# Substitutions in an antibody Fv designed against nicotinate ribosyltransferase

Target, nicotinate ribosyltransferase (possibly a single domain): MSDQVFIGHDYFNAWYVDGALKESAKPDYLNIETLMTVFPDADVYWMDDDMYDELLNGDDYPVDLRDVPLDRMRKIQ

Starting Fv: VH: QVQLQQSGAELMKPGASVKISCKATGYIYDDEVFAWVKQRPGHGLEWIGEINPDDGETNYNEKFKGKATFTADTSSNTAYMQLSSLTSEDSAVYYCARGPRTIYKLKYWGQGTTLTVSS VL: DIQMTQTTSSLSASLGDRVTISCRASQDVSIYLNWYQQKPDGTVKLLIYYSMLLKSGVPSRFSGSGSGTDYSLTISNLEQEDIATYFCQQGRSSPHTFGGGTKLEIK

Modelled complex:
Amino acid sequence: MSDQVFIGHDYFNAWYVDGALKESAKPDYLNIETLMTVFPDADVYWMDDDMYDELLNGDDYPVDLRDVPLDRMRKIQ
Amino acid sequence: QVQLQQSGAELMKPGASVKISCKATGYIYDDEVFAWVKQRPGHGLEWIGEINPDDGETNYNEKFKGKATFTADTSSNTAYMQLSSLTSEDSAVYYCARGPRTIYKLKYWGQGTTLTVSS
Amino acid sequence: DIQMTQTTSSLSASLGDRVTISCRASQDVSIYLNWYQQKPDGTVKLLIYYSMLLKSGVPSRFSGSGSGTDYSLTISNLEQEDIATYFCQQGRSSPHTFGGGTKLEIK
Repeated sequence: MSDQVFIGHDYFNAWYVDGALKESAKPDYLNIETLMTVFPDADVYWMDDDMYDELLNGDDYPVDLRDVPLDRMRKIQ
Repeated sequence: QVQLQQSGAELMKPGASVKISCKATGYIYDDEVFAWVKQRPGHGLEWIGEINPDDGETNYNEKFKGKATFTADTSSNTAYMQLSSLTSEDSAVYYCARGPRTIYKLKYWGQGTTLTVSS
Repeated sequence: DIQMTQTTSSLSASLGDRVTISCRASQDVSIYLNWYQQKPDGTVKLLIYYSMLLKSGVPSRFSGSGSGTDYSLTISNLEQEDIATYFCQQGRSSPHTFGGGTKLEIK
């Protein structure tokens, strides 16, 4: 069974499986509420605007989950 | 920092039309809307509707169809709301606000525009 | 349409108090619940979204909770600047209706 971690933001979400980026997309194509329903035991984190701007600044999500500063984010599941 | 600046107060006669503007400055994200909100004394806040400035797509509260018309100028990041056939019921403060289209919340608000319709 | 009800229209409390403002939806809004603060001068700000997440810059004495149809906003250690009217809003479906507001006053 794979470990699932989801990162949500207003405009660009990410899905990590076993610490690796599986998918990143706009909420229409990667919907956090749907993922929470399908994976009720997954960890879900929310990225505020300041962190989104600082971390991504027009770039994609990191390929490795260890480069996402989860300890600075709000966990919502 | 995003800021929304609305046009000034309006004093209008019944039957006239008015156009209220809302200019956004600062960093602007994709997939946002301009929303319009009405506040009459004693009636709280009413959602009028929204416009996506990128493609001009609108979504109106049924209560305001025929009353309110939204337009936007993407080059100036300015949204407009026109109110037609004014009555005293249109006297209110009107706010514009901006936020994500998909995960709905109104992250930024204008200062409000007071409309007084008097006979 | 989803109806949003704030049964308490006004509330008086003392500085330093903990106050809780309630909001009830007529149908499940699945944590798509926002809280706004309107100051006496008319300035409106988003405080909380997703029922419990603080907008950047909002003091940590504000918190939100709830799920389904029942939601609340809590202000701990009440300060003079917290004099305002607080509105909930559902973000689940159009029209994105607001609650009637709860006016907070300091005794």

Residues are numbered sequentially along each chain. H: and L: mark the binder's heavy and light chains, and unprefixed residues belong to the target.

The site combines acidic residues (Asp10, Asp28, Glu33, Asp49, Asp50) with aromatic and aliphatic ones (Tyr11, Trp46, Ile76). Initially, CDR-H3 faces Asp10, Asp28 and Asp49, while CDR-L2 covers Trp46 and Ile76. Every structure and outcome here is a computed prediction, not a laboratory measurement.

## Mutant 1

Changing H:tyrosine 29 to phenylalanine, H:arginine 101 to lysine and L:methionine 52 to phenylalanine gives a complex predicted to form less readily than the starting one. In CDR-H1, H:Tyr29 packs against Tyr11 and Tyr52 and hydrogen-bonds to Asp53, a bond phenylalanine cannot make. The other substitutions alter a salt bridge to Asp28 and packing on Ile76. The mutant cannot be placed reliably, so its contacts are unknown.

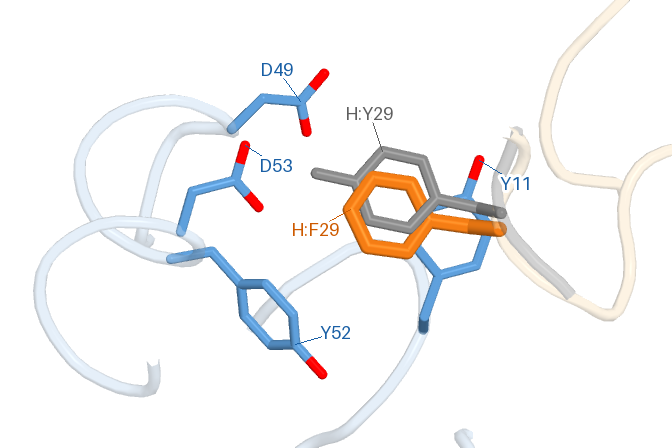
H:Tyr29 to phenylalanine near Tyr11, Tyr52 and Asp53, with the old side chain gray, the new one orange and target residues blue. Each close-up shows one of several predicted models, with close polar atoms joined by dashes; the text counts only contacts that most of the models share.

## Mutant 2

Following H:tyrosine 29 to asparagine, L:tyrosine 49 to leucine and L:leucine 53 to phenylalanine, the modelled complex is less stable. Framework residue L:Tyr49 packs against and hydrogen-bonds to Trp46, while L:Leu53 fits against Trp46, Arg74 and Ile76. No dependable pose emerges, but losing two aromatic rings and enlarging the leucine may spoil the fit.

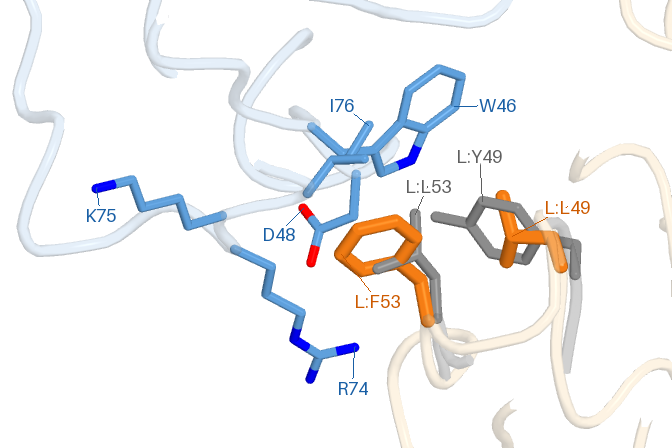
L:Leu53 to phenylalanine and L:Tyr49 to leucine beside Trp46, Arg74 and Ile76.

## Mutant 3

According to the structural model, changing L:tyrosine 32 to asparagine, L:tyrosine 50 to valine and L:serine 56 to tyrosine decreases binding. The original residues hydrogen-bond to Glu33, pack on Trp46 and hydrogen-bond to Asp50, respectively. The new arrangement is uncertain; the first two replacements may be too short, and the third too bulky.

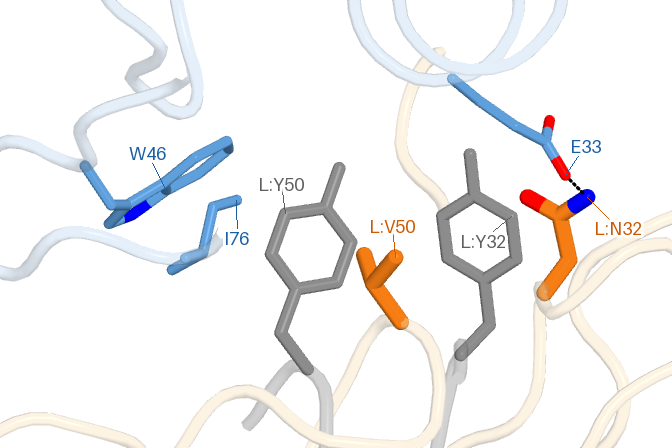
L:Tyr32 to asparagine and L:Tyr50 to valine near Glu33, Trp46 and Ile76.

## Mutant 4

With H:lysine 107 to arginine, the binder is expected to bind less avidly. This CDR-H3 lysine forms salt bridges with both Asp10 and Asp49 and hydrogen-bonds to Tyr11. Arginine keeps the charge yet yields no convincing pose, suggesting that the compact ammonium group suits these three partners better than a broad guanidinium.

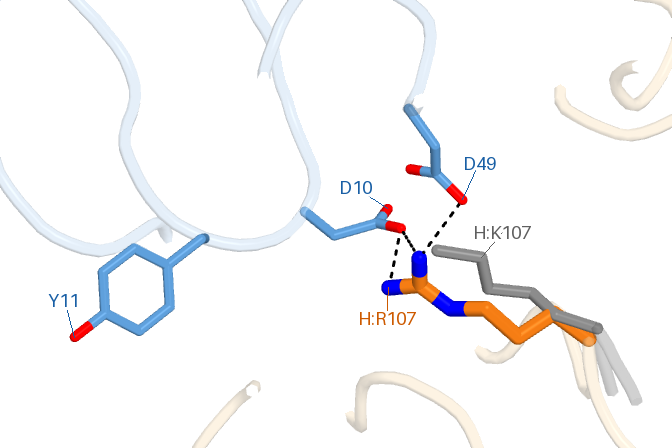
H:Lys107 to arginine among Asp10, Tyr11 and Asp49.

## Mutant 5

Changing H:arginine 101 to leucine gives looser predicted binding. Leucine cannot reproduce the CDR-H3 arginine's salt bridge to Asp28. Although the mutant's placement is unresolved, the likely cost is an acid left without its partner.

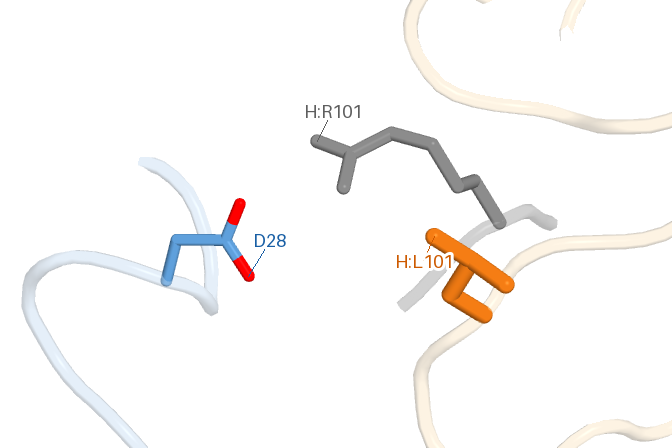
H:Arg101 to leucine opposite Asp28.

## Mutant 6

Together, H:tyrosine 29 to glutamate, H:proline 100 to isoleucine and L:tyrosine 49 to glutamate leave a weaker predicted binder. The proline packs on Asp10 and Tyr11, and both tyrosines lie against target rings. No trustworthy structure results, but replacing them with carboxylates plausibly sacrifices packing and repels this acidic surface.

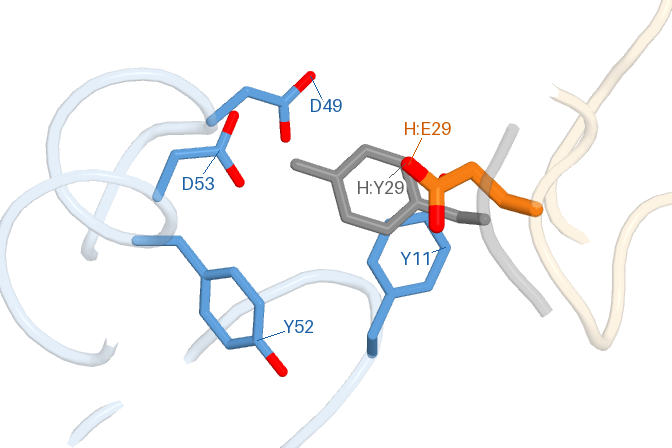
H:Tyr29 to glutamate near Tyr11, Asp49, Tyr52 and Asp53.

## Mutant 7

With H:tyrosine 29 to phenylalanine, H:aspartate 31 to serine and L:methionine 52 to phenylalanine, the binder is predicted to associate more readily than the running best. The pose shifts. H:Phe29 retains only Tyr11, H:Ser31 gives up the aspartate's salt bridge to Lys26, and L:Phe52 packs on Arg74 as well as Ile76. Elsewhere, some packing on Tyr11 and Pro27 disappears.

Mutant 1 contains both phenylalanines, so their value evidently depends on context; removing a negative charge may help here. All three substitutions are carried forward.

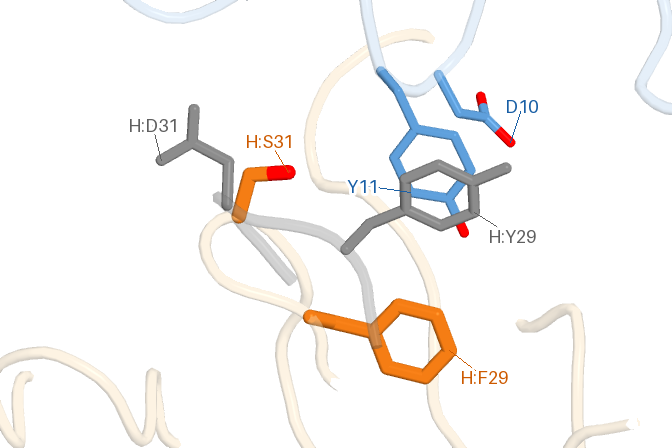
H:Tyr29 to phenylalanine and H:Asp31 to serine near Asp10 and Tyr11, with the old binder superimposed on the new pose.

## Mutant 8

Following H:isoleucine 103 to leucine, H:tyrosine 108 to threonine and L:tyrosine 50 to leucine, the computed complex is much less stable. In the running best, H:Ile103 packs on Trp46 and hydrogen-bonds through its backbone to Glu33, L:Tyr50 rests on Ile76, and H:Tyr108 grazes Asp49. Altered hydrophobic shape may be responsible, but no reliable pose is available to show it.

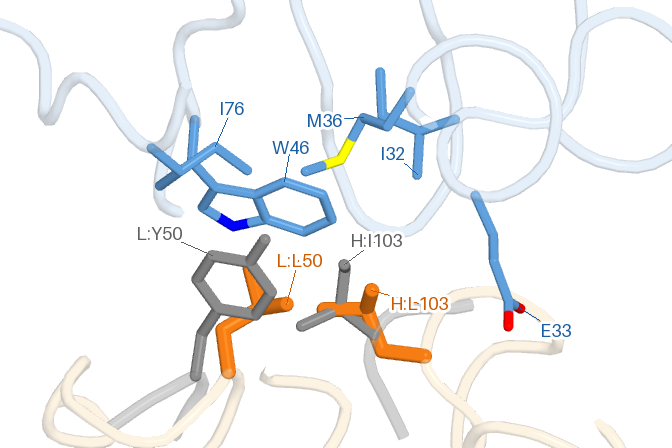
H:Ile103 to leucine and L:Tyr50 to leucine near Glu33, Trp46 and Ile76.

## Mutant 9

In the model, changing H:arginine 101 to lysine, H:lysine 105 to histidine and L:glycine 91 to serine increases binding. The arginine only brushes Asp28 and Glu33 in the running best, whereas H:Lys101 forms a salt bridge with Asp28. H:His105 replaces a salt bridge to Asp10 with a hydrogen bond, and L:Ser91 in CDR-L3, like the glycine, makes no lasting contact.

H:Thr102 and H:Ile103 gain packing on Glu33, although H:Asp54 approaches the like-charged Asp28. CDR-H3 may simply sit better overall. All three substitutions are retained.

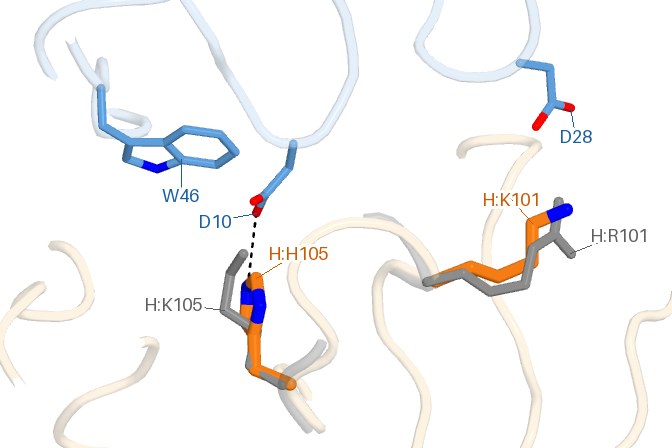
H:Lys105 to histidine and H:Arg101 to lysine near Asp10, Asp28 and Trp46.

## Mutant 10

With H:threonine 102 to phenylalanine, the binder is expected to bind far less avidly. The threonine hydrogen-bonds to Asn31 and packs on Glu33. The model cannot settle on a pose for the mutant, probably because a large ring lacking a hydroxyl fits this polar spot poorly.

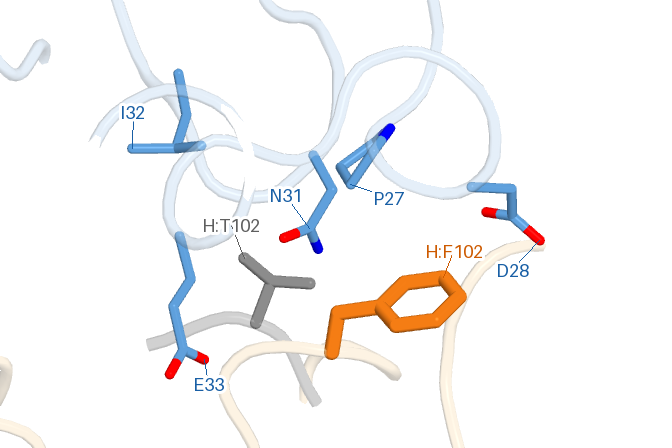
H:Thr102 to phenylalanine beside Asp28, Asn31 and Glu33.

## Mutant 11

Changing H:serine 31 to aspartate, H:lysine 101 to valine and L:serine 56 to aspartate makes predicted binding much looser. In the running best, both heavy-chain residues engage Asp28, and L:Ser56 hydrogen-bonds to the backbone of Asp49 and Asp50. The new contacts are undetermined, but each substitution makes the binder more negative opposite an acid.

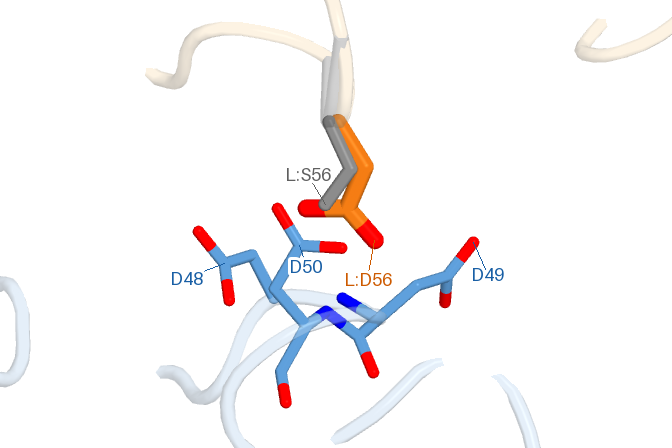
L:Ser56 to aspartate near Asp48, Asp49 and Asp50, with the mutant overlaid on the earlier pose.

## Mutant 12

The combination of H:tyrosine 108 to leucine, L:phenylalanine 52 to methionine and L:leucine 53 to lysine leaves a far weaker predicted binder. H:Tyr108 is peripheral, but both CDR-L2 residues pack on Arg74 and Ile76, with L:Leu53 also meeting Trp46. No credible pose is found; lysine may be unwelcome on a hydrophobic patch beside an arginine.

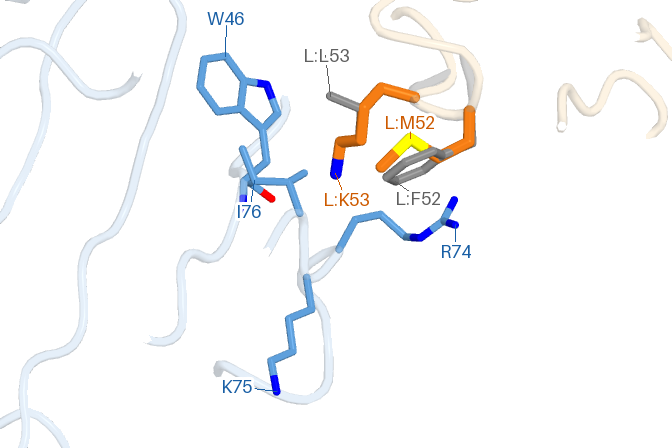
L:Leu53 to lysine and L:Phe52 to methionine near Trp46, Arg74 and Ile76, with the mutant overlaid on the earlier pose.

## Mutant 13

After H:phenylalanine 29 to tyrosine, H:threonine 102 to leucine and H:isoleucine 103 to methionine, the complex is predicted to form far less readily. The substitutions disturb residues contacting Tyr11, Asn31, Glu33 and Trp46, and the resulting geometry is unclear. As in mutant 10, position H:102 loses its hydroxyl and gains bulk, a plausible shared cause.

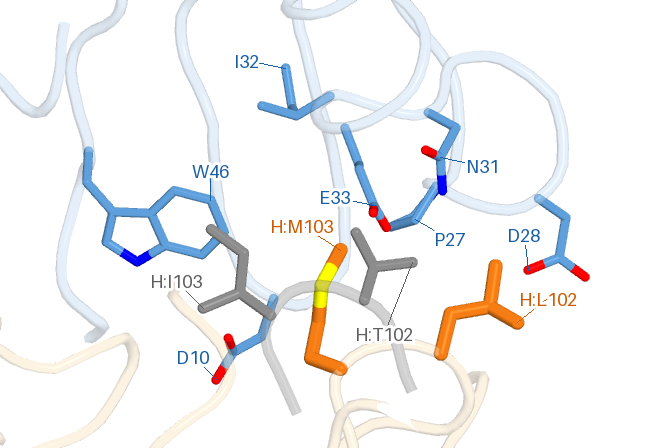
H:Thr102 to leucine and H:Ile103 to methionine near Asn31, Glu33 and Trp46.

## Mutant 14

Following L:serine 94 to leucine, the modelled complex is about equally stable. Neither side chain at this CDR-L3 position touches the target consistently, so the added hydrophobic surface apparently goes unused. The running best keeps serine.

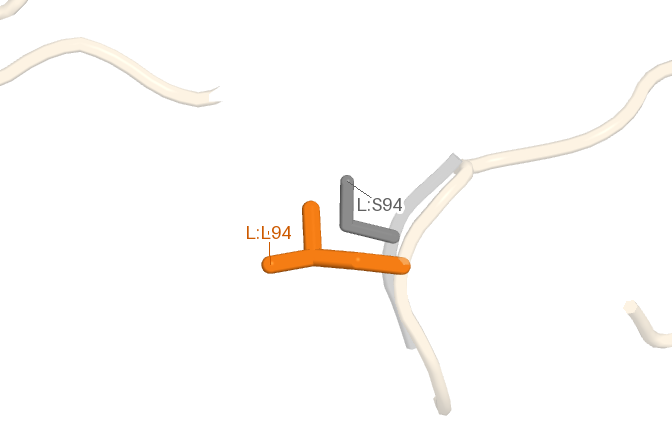
L:Ser94 to leucine, with no target residue close enough to draw.

## Mutant 15

According to the model, L:isoleucine 31 to asparagine increases binding. This CDR-L1 position has no persistent target contact before or after, so the contacts do not explain the gain. The asparagine joins the running best.

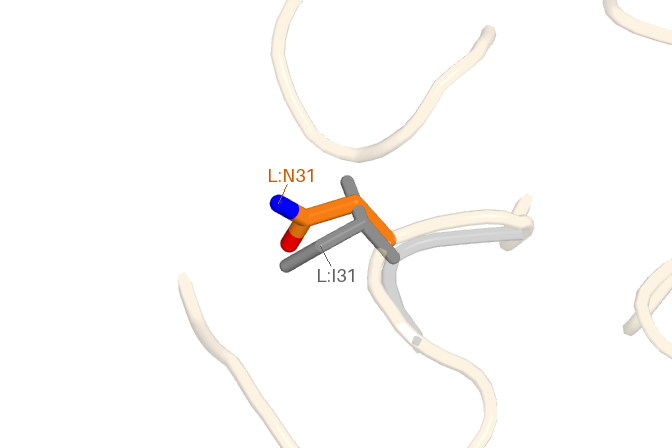
L:Ile31 to asparagine, with no target residue nearby.

## Mutant 16

With H:isoleucine 103 to glutamate, L:phenylalanine 52 to leucine and L:serine 56 to aspartate, the binder is expected to bind much less avidly. H:Ile103 lies against Ile32, Glu33 and Trp46, L:Phe52 covers Arg74 and Ile76, and L:Ser56 adjoins Asp49 and Asp50. Placement is again uncertain, but two new carboxylates beside target acids probably cause repulsion.

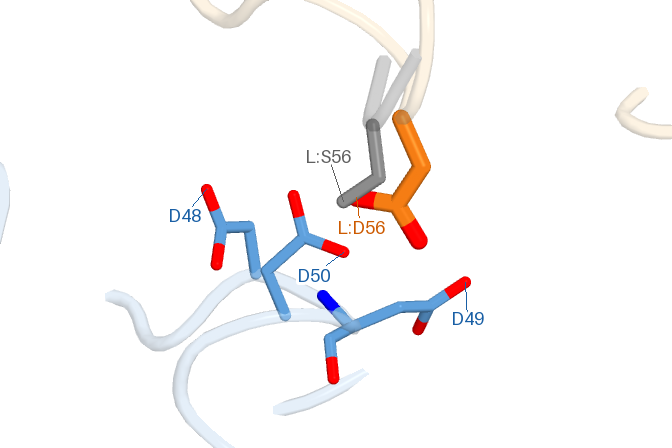
L:Ser56 to aspartate near Asp48, Asp49 and Asp50, with the mutant superimposed on the earlier pose.

## Mutant 17

Changing H:phenylalanine 29 to valine, H:tyrosine 104 to arginine and L:tyrosine 50 to leucine gives far looser predicted binding. H:Val29 still packs on Tyr11, H:Arg104 turns a marginal contact with Glu33 into a salt bridge, and L:Leu50 reaches Trp46 as well as Ile76. L:Ser56 also gains a hydrogen bond to Asp50.

However, H:Ile103 loses its backbone bond and packing with Glu33, and L:Tyr49 loses its hydrogen bond to Trp46. These losses may outweigh the gains.

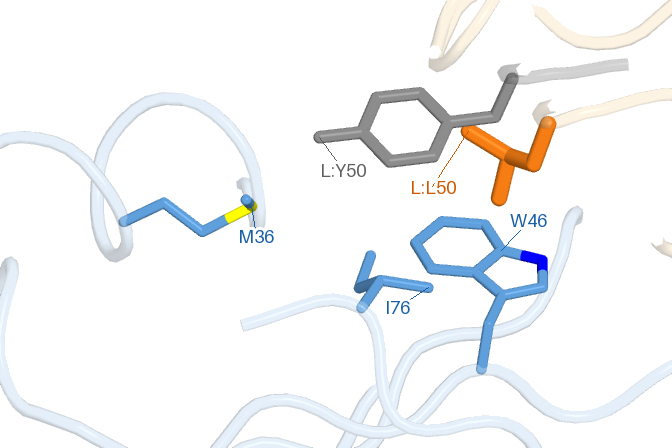
L:Tyr50 to leucine beside Met36, Trp46 and Ile76.

## Mutant 18

Together, H:proline 100 to isoleucine, L:tyrosine 32 to valine and L:phenylalanine 52 to threonine leave a weaker predicted binder. H:Ile100 adds Tyr11 to the proline's packing on Asp10. However, L:Val32 loses Glu33, and L:Thr52 only skims Arg74, where phenylalanine supplies packing and a backbone hydrogen bond and also covers Ile76. The smaller light-chain residues probably give up more than isoleucine adds.

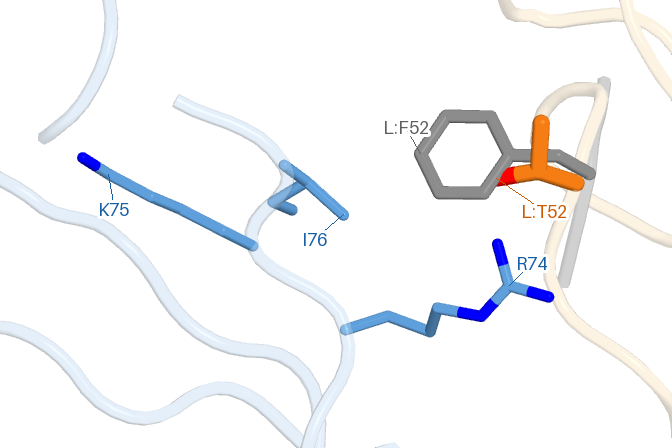
L:Phe52 to threonine near Arg74, Lys75 and Ile76.

## The final design

Mutant 15 is the best overall, with a confidently modelled interface and much stronger predicted binding than the starting Fv. It carries H:Phe29, H:Ser31, H:Lys101, H:His105, L:Asn31, L:Phe52 and L:Ser91.

Final sequence: VH: QVQLQQSGAELMKPGASVKISCKATGYIFDSEVFAWVKQRPGHGLEWIGEINPDDGETNYNEKFKGKATFTADTSSNTAYMQLSSLTSEDSAVYYCARGPKTIYHLKYWGQGTTLTVSS VL: DIQMTQTTSSLSASLGDRVTISCRASQDVSNYLNWYQQKPDGTVKLLIYYSFLLKSGVPSRFSGSGSGTDYSLTISNLEQEDIATYFCQQSRSSPHTFGGGTKLEIK

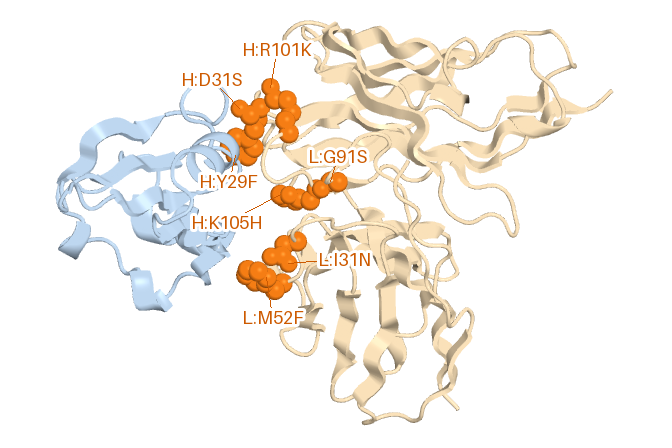
The final complex, with the target pale blue, the binder pale orange and side chains that differ from the start as orange spheres.

## What the target wants from a binder

The predictions favor positive and polar groups precisely fitted to the target's acids: lysine at H:107 for Asp10, Asp49 and Tyr11, lysine at H:101 for Asp28, and a small polar residue at H:102 near Asn31 and Glu33. Single substitutions support the importance of these three positions. The best design also pairs H:His105 with Asp10, L:Tyr32 with Glu33, and L:Ser56 with the backbone at Asp49 and Asp50.

The hydrophobic surface appears to favor H:Ile103 against Ile32 and Trp46, H:Phe29 against Tyr11, and L:Tyr49, L:Tyr50, L:Phe52 and L:Leu53 across Trp46, Arg74 and Ile76. This evidence is less direct, since these positions change only in combination.

The predictions disfavor new carboxylates facing target acids, bulk at H:102, arginine at H:107, an aliphatic residue at H:101, and new contacts gained at the expense of the existing bonds to Glu33 and Trp46.